# Side-chain recognition between an antibody Fv and flavin reductase

The target is flavin reductase from *Actinoplanes*: MTDPLAAGAAHQPDPATYACLACTLPWPCTPARDYLVASTPDRVQLAMRMWDELEKVAGLDGQHPADLFDRFLRWMR

The starting Fv, with chains H: and L: each numbered sequentially: VH: QITLKESGPTLVKPTQTLTLTCTVSGFDLSQSFIHWIRQPPGKALEWLGVIFSADRKYYNAAFMSRLTITKDNSKNQVVLTMNNMDPVDTATYYCARLSVLVAFFTYWGQGTLVTVSS VL: DIQMTQSPSSLSASVGDRVTITCKASQDINDDLAWYQQKPGKAPKLLIYDATSRETGVPDRFSGSGYGTDFTFTISSLQPEDIATYFCQQQKYDPFTFGQGTKLEIK

All structures and binding changes described here are computed predictions, not measurements.

## The light-chain loops and the edge of CDR-H2

Carrying L:D94Y, the binder is predicted to be severely impaired relative to the starting sequence. In CDR-L3, L:Asp94 rests against the target's Pro65 and Ala66 and hydrogen-bonds to the Ala66 backbone. Aspartate suits the exposed amides at the start of a helix, where tyrosine may be too bulky. The variant cannot be placed reliably on the target, so this remains an inference.

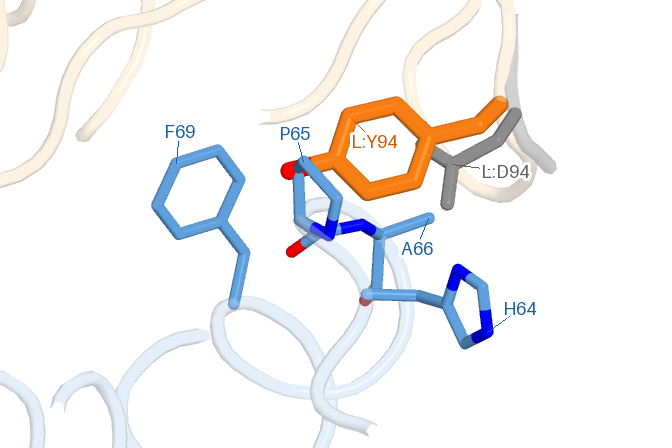
L:D94Y laid onto the earlier design's pose, with the old side chain gray, the new one orange, and target His64, Pro65, Ala66 and Phe69 blue. The close-ups each come from a single predicted structure, whose polar contacts are dashed; the discussion ignores those that don't recur across predictions.

Together, L:D32N and L:D94T make the Fv bind far worse in the prediction, again with no dependable pose. L:Asp32 sits near the target's like-charged Asp70 but forms salt bridges with Arg74 and Arg77, which neutral asparagine cannot preserve. Threonine may also disturb the backbone bond to target Ala66. Either mutation could be responsible.

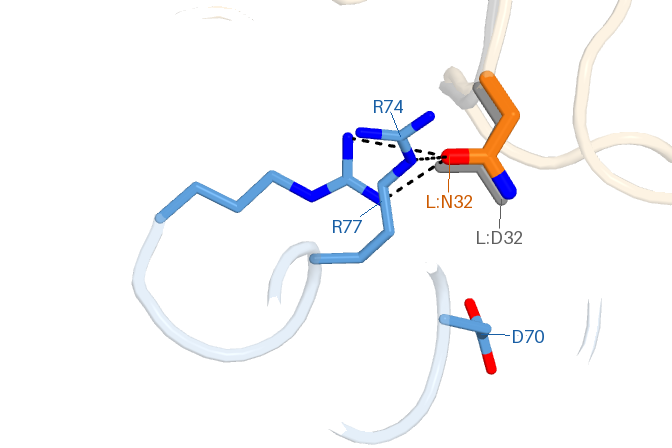
L:D32N beside target Asp70, Arg74 and Arg77.

As for H:A54R with L:D31A, the binder ends up with better predicted binding. H:Ala54 only grazes the target's Glu55, whereas arginine lies against it, makes a backbone hydrogen bond with it and forms a salt bridge to Asp52. Its neighbours H:Phe52 and H:Ser53 also engage this acidic helix more closely. Meanwhile, L:Ala31 gives up a salt bridge to target Arg77, and H:Arg56 loses one to Asp61. This double variant becomes the parent sequence.

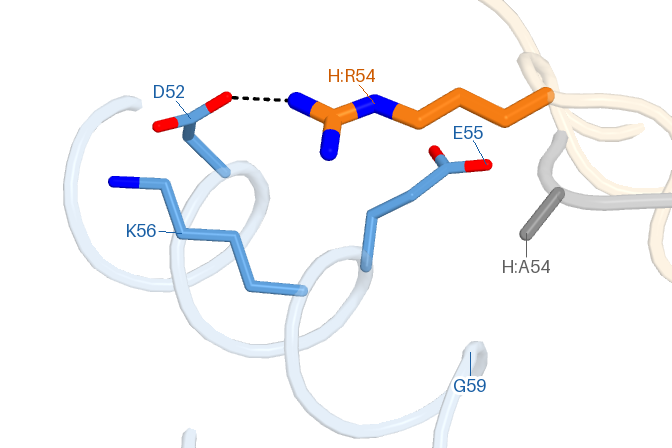
H:A54R with target Asp52, Glu55, Lys56 and Gly59.

## The aromatic centre

H:F52H probably brings a large loss in affinity, as modelled. H:Phe52 lies across the target's Leu54, Glu55, Ala58 and Leu68, a largely nonpolar surface spanning neighbouring helices. Histidine is smaller and more polar and presumably covers it poorly, although no trustworthy arrangement of the variant emerges.

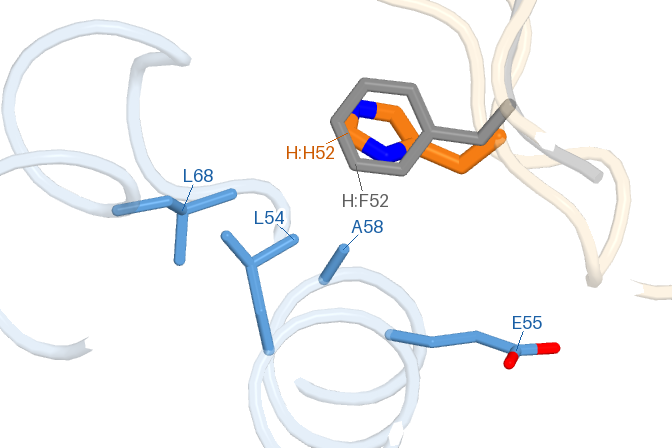
H:F52H among target Leu54, Glu55, Ala58 and Leu68.

The variant combining H:F33K and L:F96S shows a large computed loss in affinity. H:Lys33 still touches the target's Trp51 and gains a salt bridge to Glu55, but lacks the ring's contact with Leu54. L:Ser96 makes no stable contact where phenylalanine covered target Ala66 and Phe69, and CDR-H3 loses contacts with Arg74. The new charge pair apparently cannot repay the combined loss of packing.

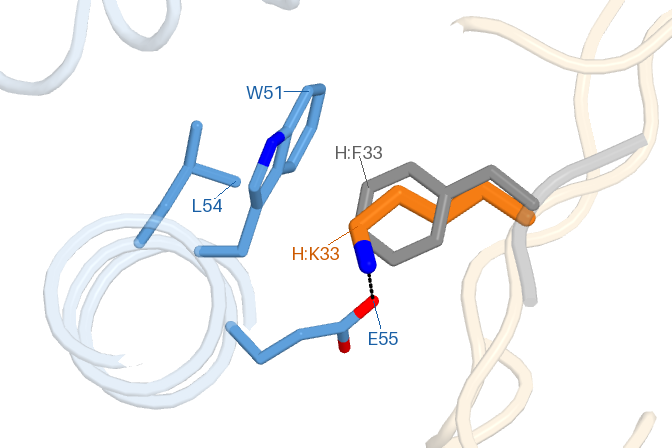
H:F33K against target Trp51, Leu54 and Glu55.

## The charged flanks and the heavy-chain loops

Carrying the reversion L:A31D, the binder is essentially unchanged in predicted binding, although the salt bridge to target Arg77 returns. That bridge seems to add little, perhaps because water competes for both charges. Since this variant differs from the start only by H:A54R, it assigns the earlier gain to the arginine. The parent sequence keeps L:Ala31.

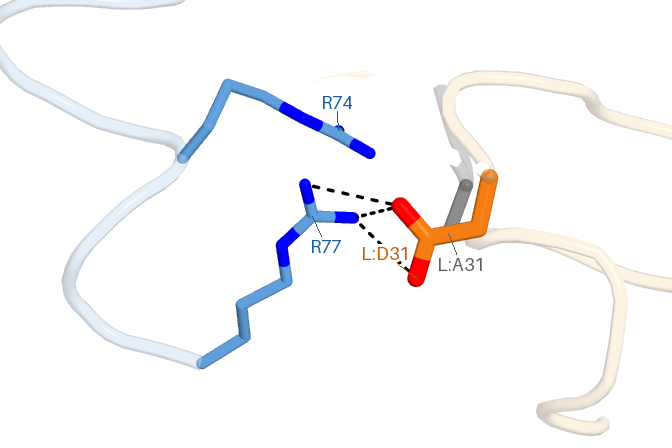
L:A31D near target Arg74 and Arg77.

The mutations H:R54H and H:V100W are predicted to make the Fv bind worse. H:His54 touches the target's Gly59 in place of Asp52 and Glu55, and its neighbours loosen their hold on that helix. In CDR-H3, H:Trp100 keeps target Met48 and Trp51 but loses valine's Ala47 contact and the backbone hydrogen bond to Trp51. Removing the arginine is a plausible cause, though the tryptophan's share cannot be separated.

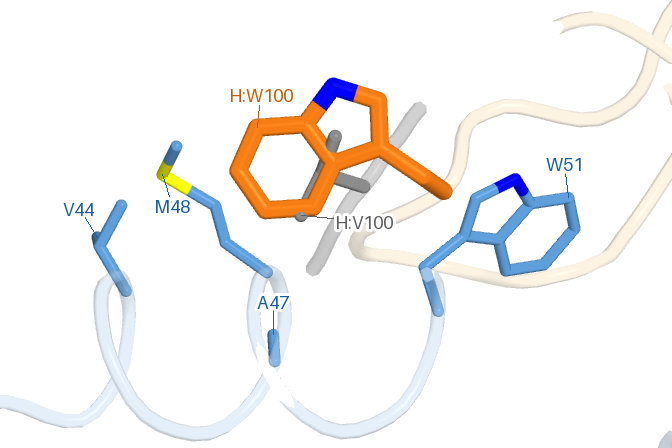
H:V100W with target Val44, Ala47, Met48 and Trp51.

With H:F52I, the binder ends up far weaker in the prediction, and its position on the target is uncertain. Isoleucine is hydrophobic, yet apparently cannot replace the ring lying on target Leu54, Glu55, Ala58 and Leu68. Taken with the histidine result, this suggests that the site needs breadth and flatness as well as nonpolar character.

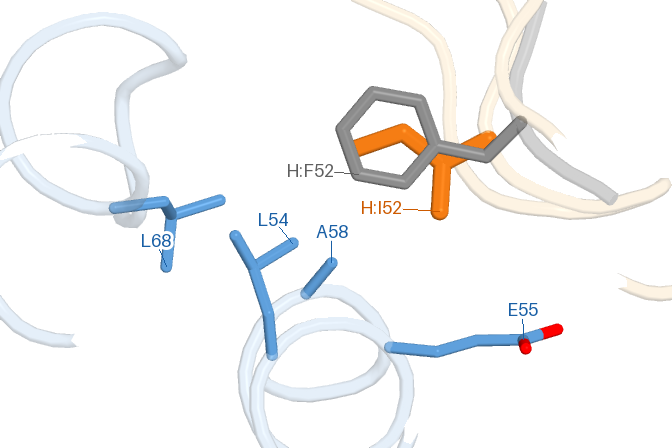
H:F52I facing target Leu54, Glu55, Ala58 and Leu68.

The expected effect of H:R54E is a steep loss in affinity. Glutamate puts a negative charge where arginine paired with the target's Asp52 and lay along Glu55. Repulsion from these carboxylates is the natural inference, though there is no reliable complex to inspect.

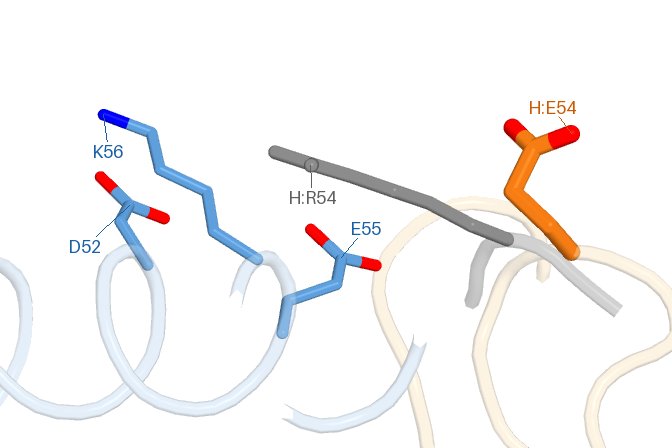
H:R54E beside target Asp52, Glu55 and Lys56.

The variant pairing H:F52V with L:F96M gives a large predicted loss in affinity and no well-defined binding mode. Valine offers less surface to the target's Leu54 and Leu68, while methionine replaces a rigid ring on Ala66 and Phe69 with a flexible chain. The earlier substitutions of H:Phe52 suggest that valine could suffice for the loss, leaving methionine's effect unknown.

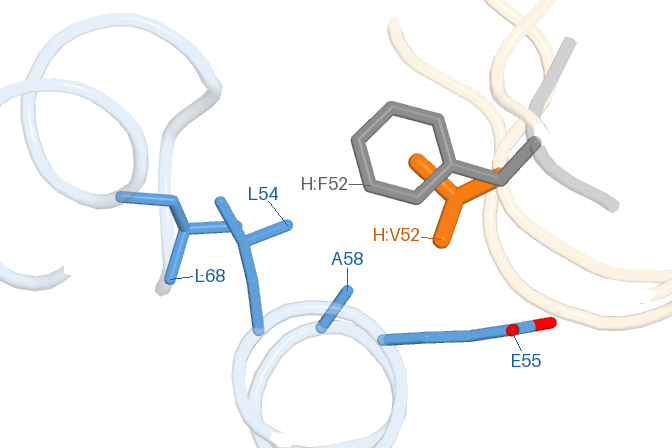
H:F52V with target Leu54, Glu55, Ala58 and Leu68.

## The heavy-chain rim

Carrying H:S99R, the binder is predicted to bind about as well as the parent sequence. H:Ser99 merely brushes the target's Trp51, and arginine finds no lasting partner. Added positive charge seems of little use without an acidic group to meet it, and the serine stays.

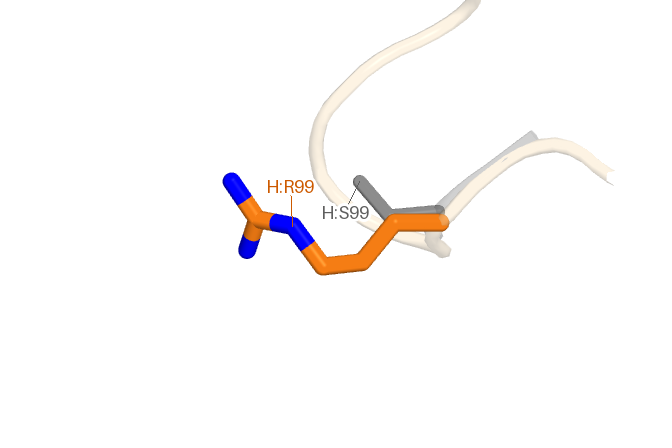
H:S99R, with no target residue close enough to be drawn.

The mutation H:R56K makes the Fv bind better in the prediction and joins the parent sequence. H:Arg56 hydrogen-bonds to the backbone of target Ala58, whereas lysine only skims Ala58 and Asp61. H:Tyr58 also loses its bond to Ala58 and its packing against Gln63. These contacts do not explain the gain.

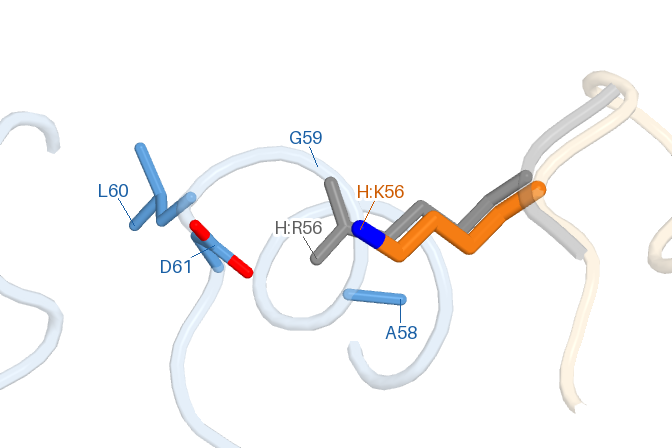
H:R56K near target Ala58, Gly59, Leu60 and Asp61.

As for H:Y58V, the binder ends up with weaker computed binding. H:Tyr58 hydrogen-bonds to the backbone of the target's Gln63 and lies against His64 and Pro65. Valine retains only the proline contact, and H:Phe52 and H:Arg54 lose some of their contacts around target Glu55. Tyrosine's reach and hydroxyl may therefore help seat the whole CDR-H2 loop.

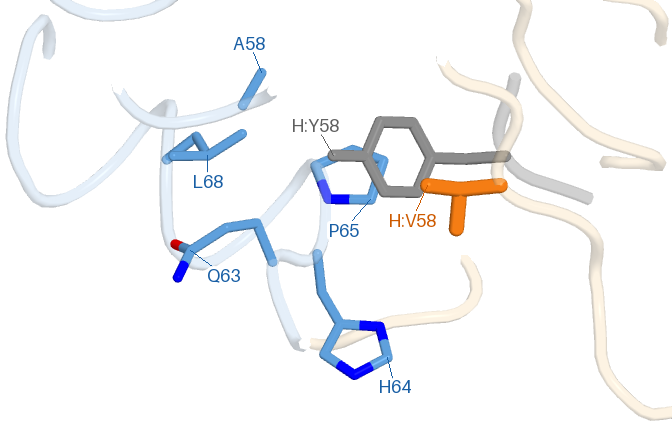
H:Y58V with target Ala58, Gln63, His64, Pro65 and Leu68.

## Around target Phe69 and Glu55

L:Q91M probably brings a gain in affinity, as modelled. L:Gln91 makes only glancing contact with the target's Ala66, Phe69 and Arg74. Methionine settles against Phe69, and L:Phe96 gains contact with Pro65, although L:Ala31 loses a backbone hydrogen bond to Arg77. A nonpolar chain of similar length plausibly suits the target's aromatic ring better than an amide does. The mutation is carried forward.

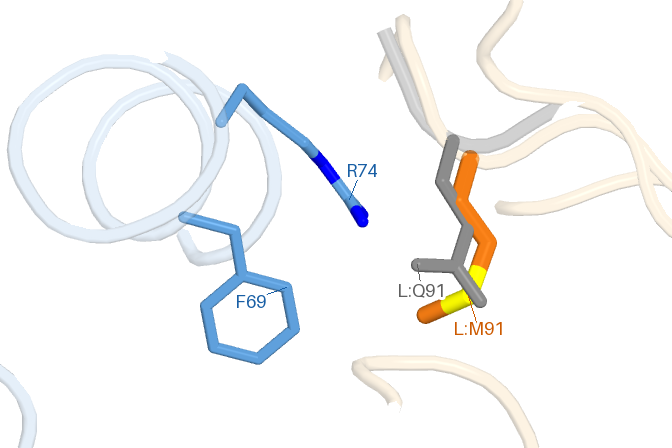
L:Q91M beside target Phe69 and Arg74.

The variant with H:S53T and H:S99K shows a predicted loss in affinity. H:Thr53 keeps serine's hydrogen bonds to the target's Glu55 and adds packing, while H:Lys99, like serine, hardly reaches Trp51. Nearby, H:Phe52 loses contact with target Pro65, and H:Val100 with Met48. Small loop shifts may be responsible, but the mutated residues' own contacts give no explanation, and neither mutation is tested alone.

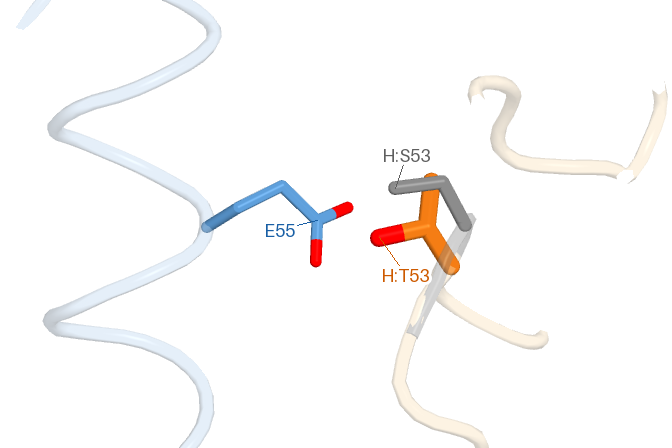
H:S53T against target Glu55.

## The assembled interface

The best design carries H:A54R, H:R56K, L:D31A and L:Q91M. It is predicted to bind far better than the starting Fv, with moderate confidence in the modelled interface.

Its sequence: VH: QITLKESGPTLVKPTQTLTLTCTVSGFDLSQSFIHWIRQPPGKALEWLGVIFSRDKKYYNAAFMSRLTITKDNSKNQVVLTMNNMDPVDTATYYCARLSVLVAFFTYWGQGTLVTVSS VL: DIQMTQSPSSLSASVGDRVTITCKASQDINADLAWYQQKPGKAPKLLIYDATSRETGVPDRFSGSGYGTDFTFTISSLQPEDIATYFCQQMKYDPFTFGQGTKLEIK

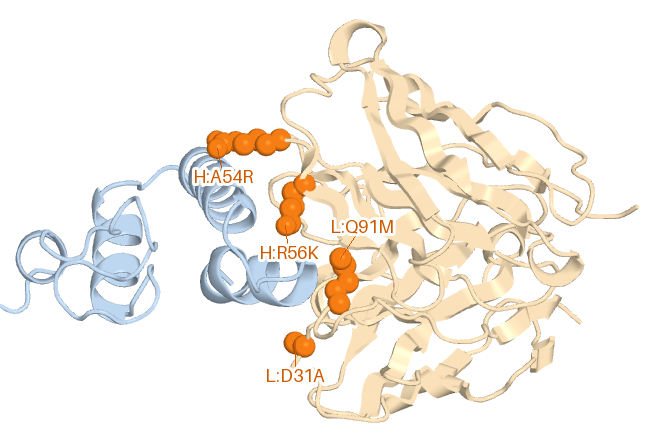
The whole final complex, with the target pale blue, the binder pale orange and the side chains that differ from the start as orange spheres.

The predictions favor a nonpolar centre over the target's Trp51, Leu54, Leu68 and Phe69. The clearest preference is for phenylalanine at H:52, where neither histidine nor isoleucine substitutes, and methionine is preferred to glutamine at L:91. H:Phe33 and L:Phe96 also appear worth keeping, although that evidence comes only from paired mutations.

Around this centre, the predictions favor arginine at H:54 facing target Asp52 and Glu55, tyrosine at H:58 along Gln63 to Pro65, and aspartate at L:94 against the Ala66 backbone. Lysine is preferred to arginine at H:56 for no evident structural reason, while L:31 accepts alanine or aspartate and H:99 accepts serine or arginine. The changes to avoid, on these predictions, are a negative charge at H:54, a bulky ring at L:94, and smaller or more polar replacements for the central aromatic residues, even where a new salt bridge results.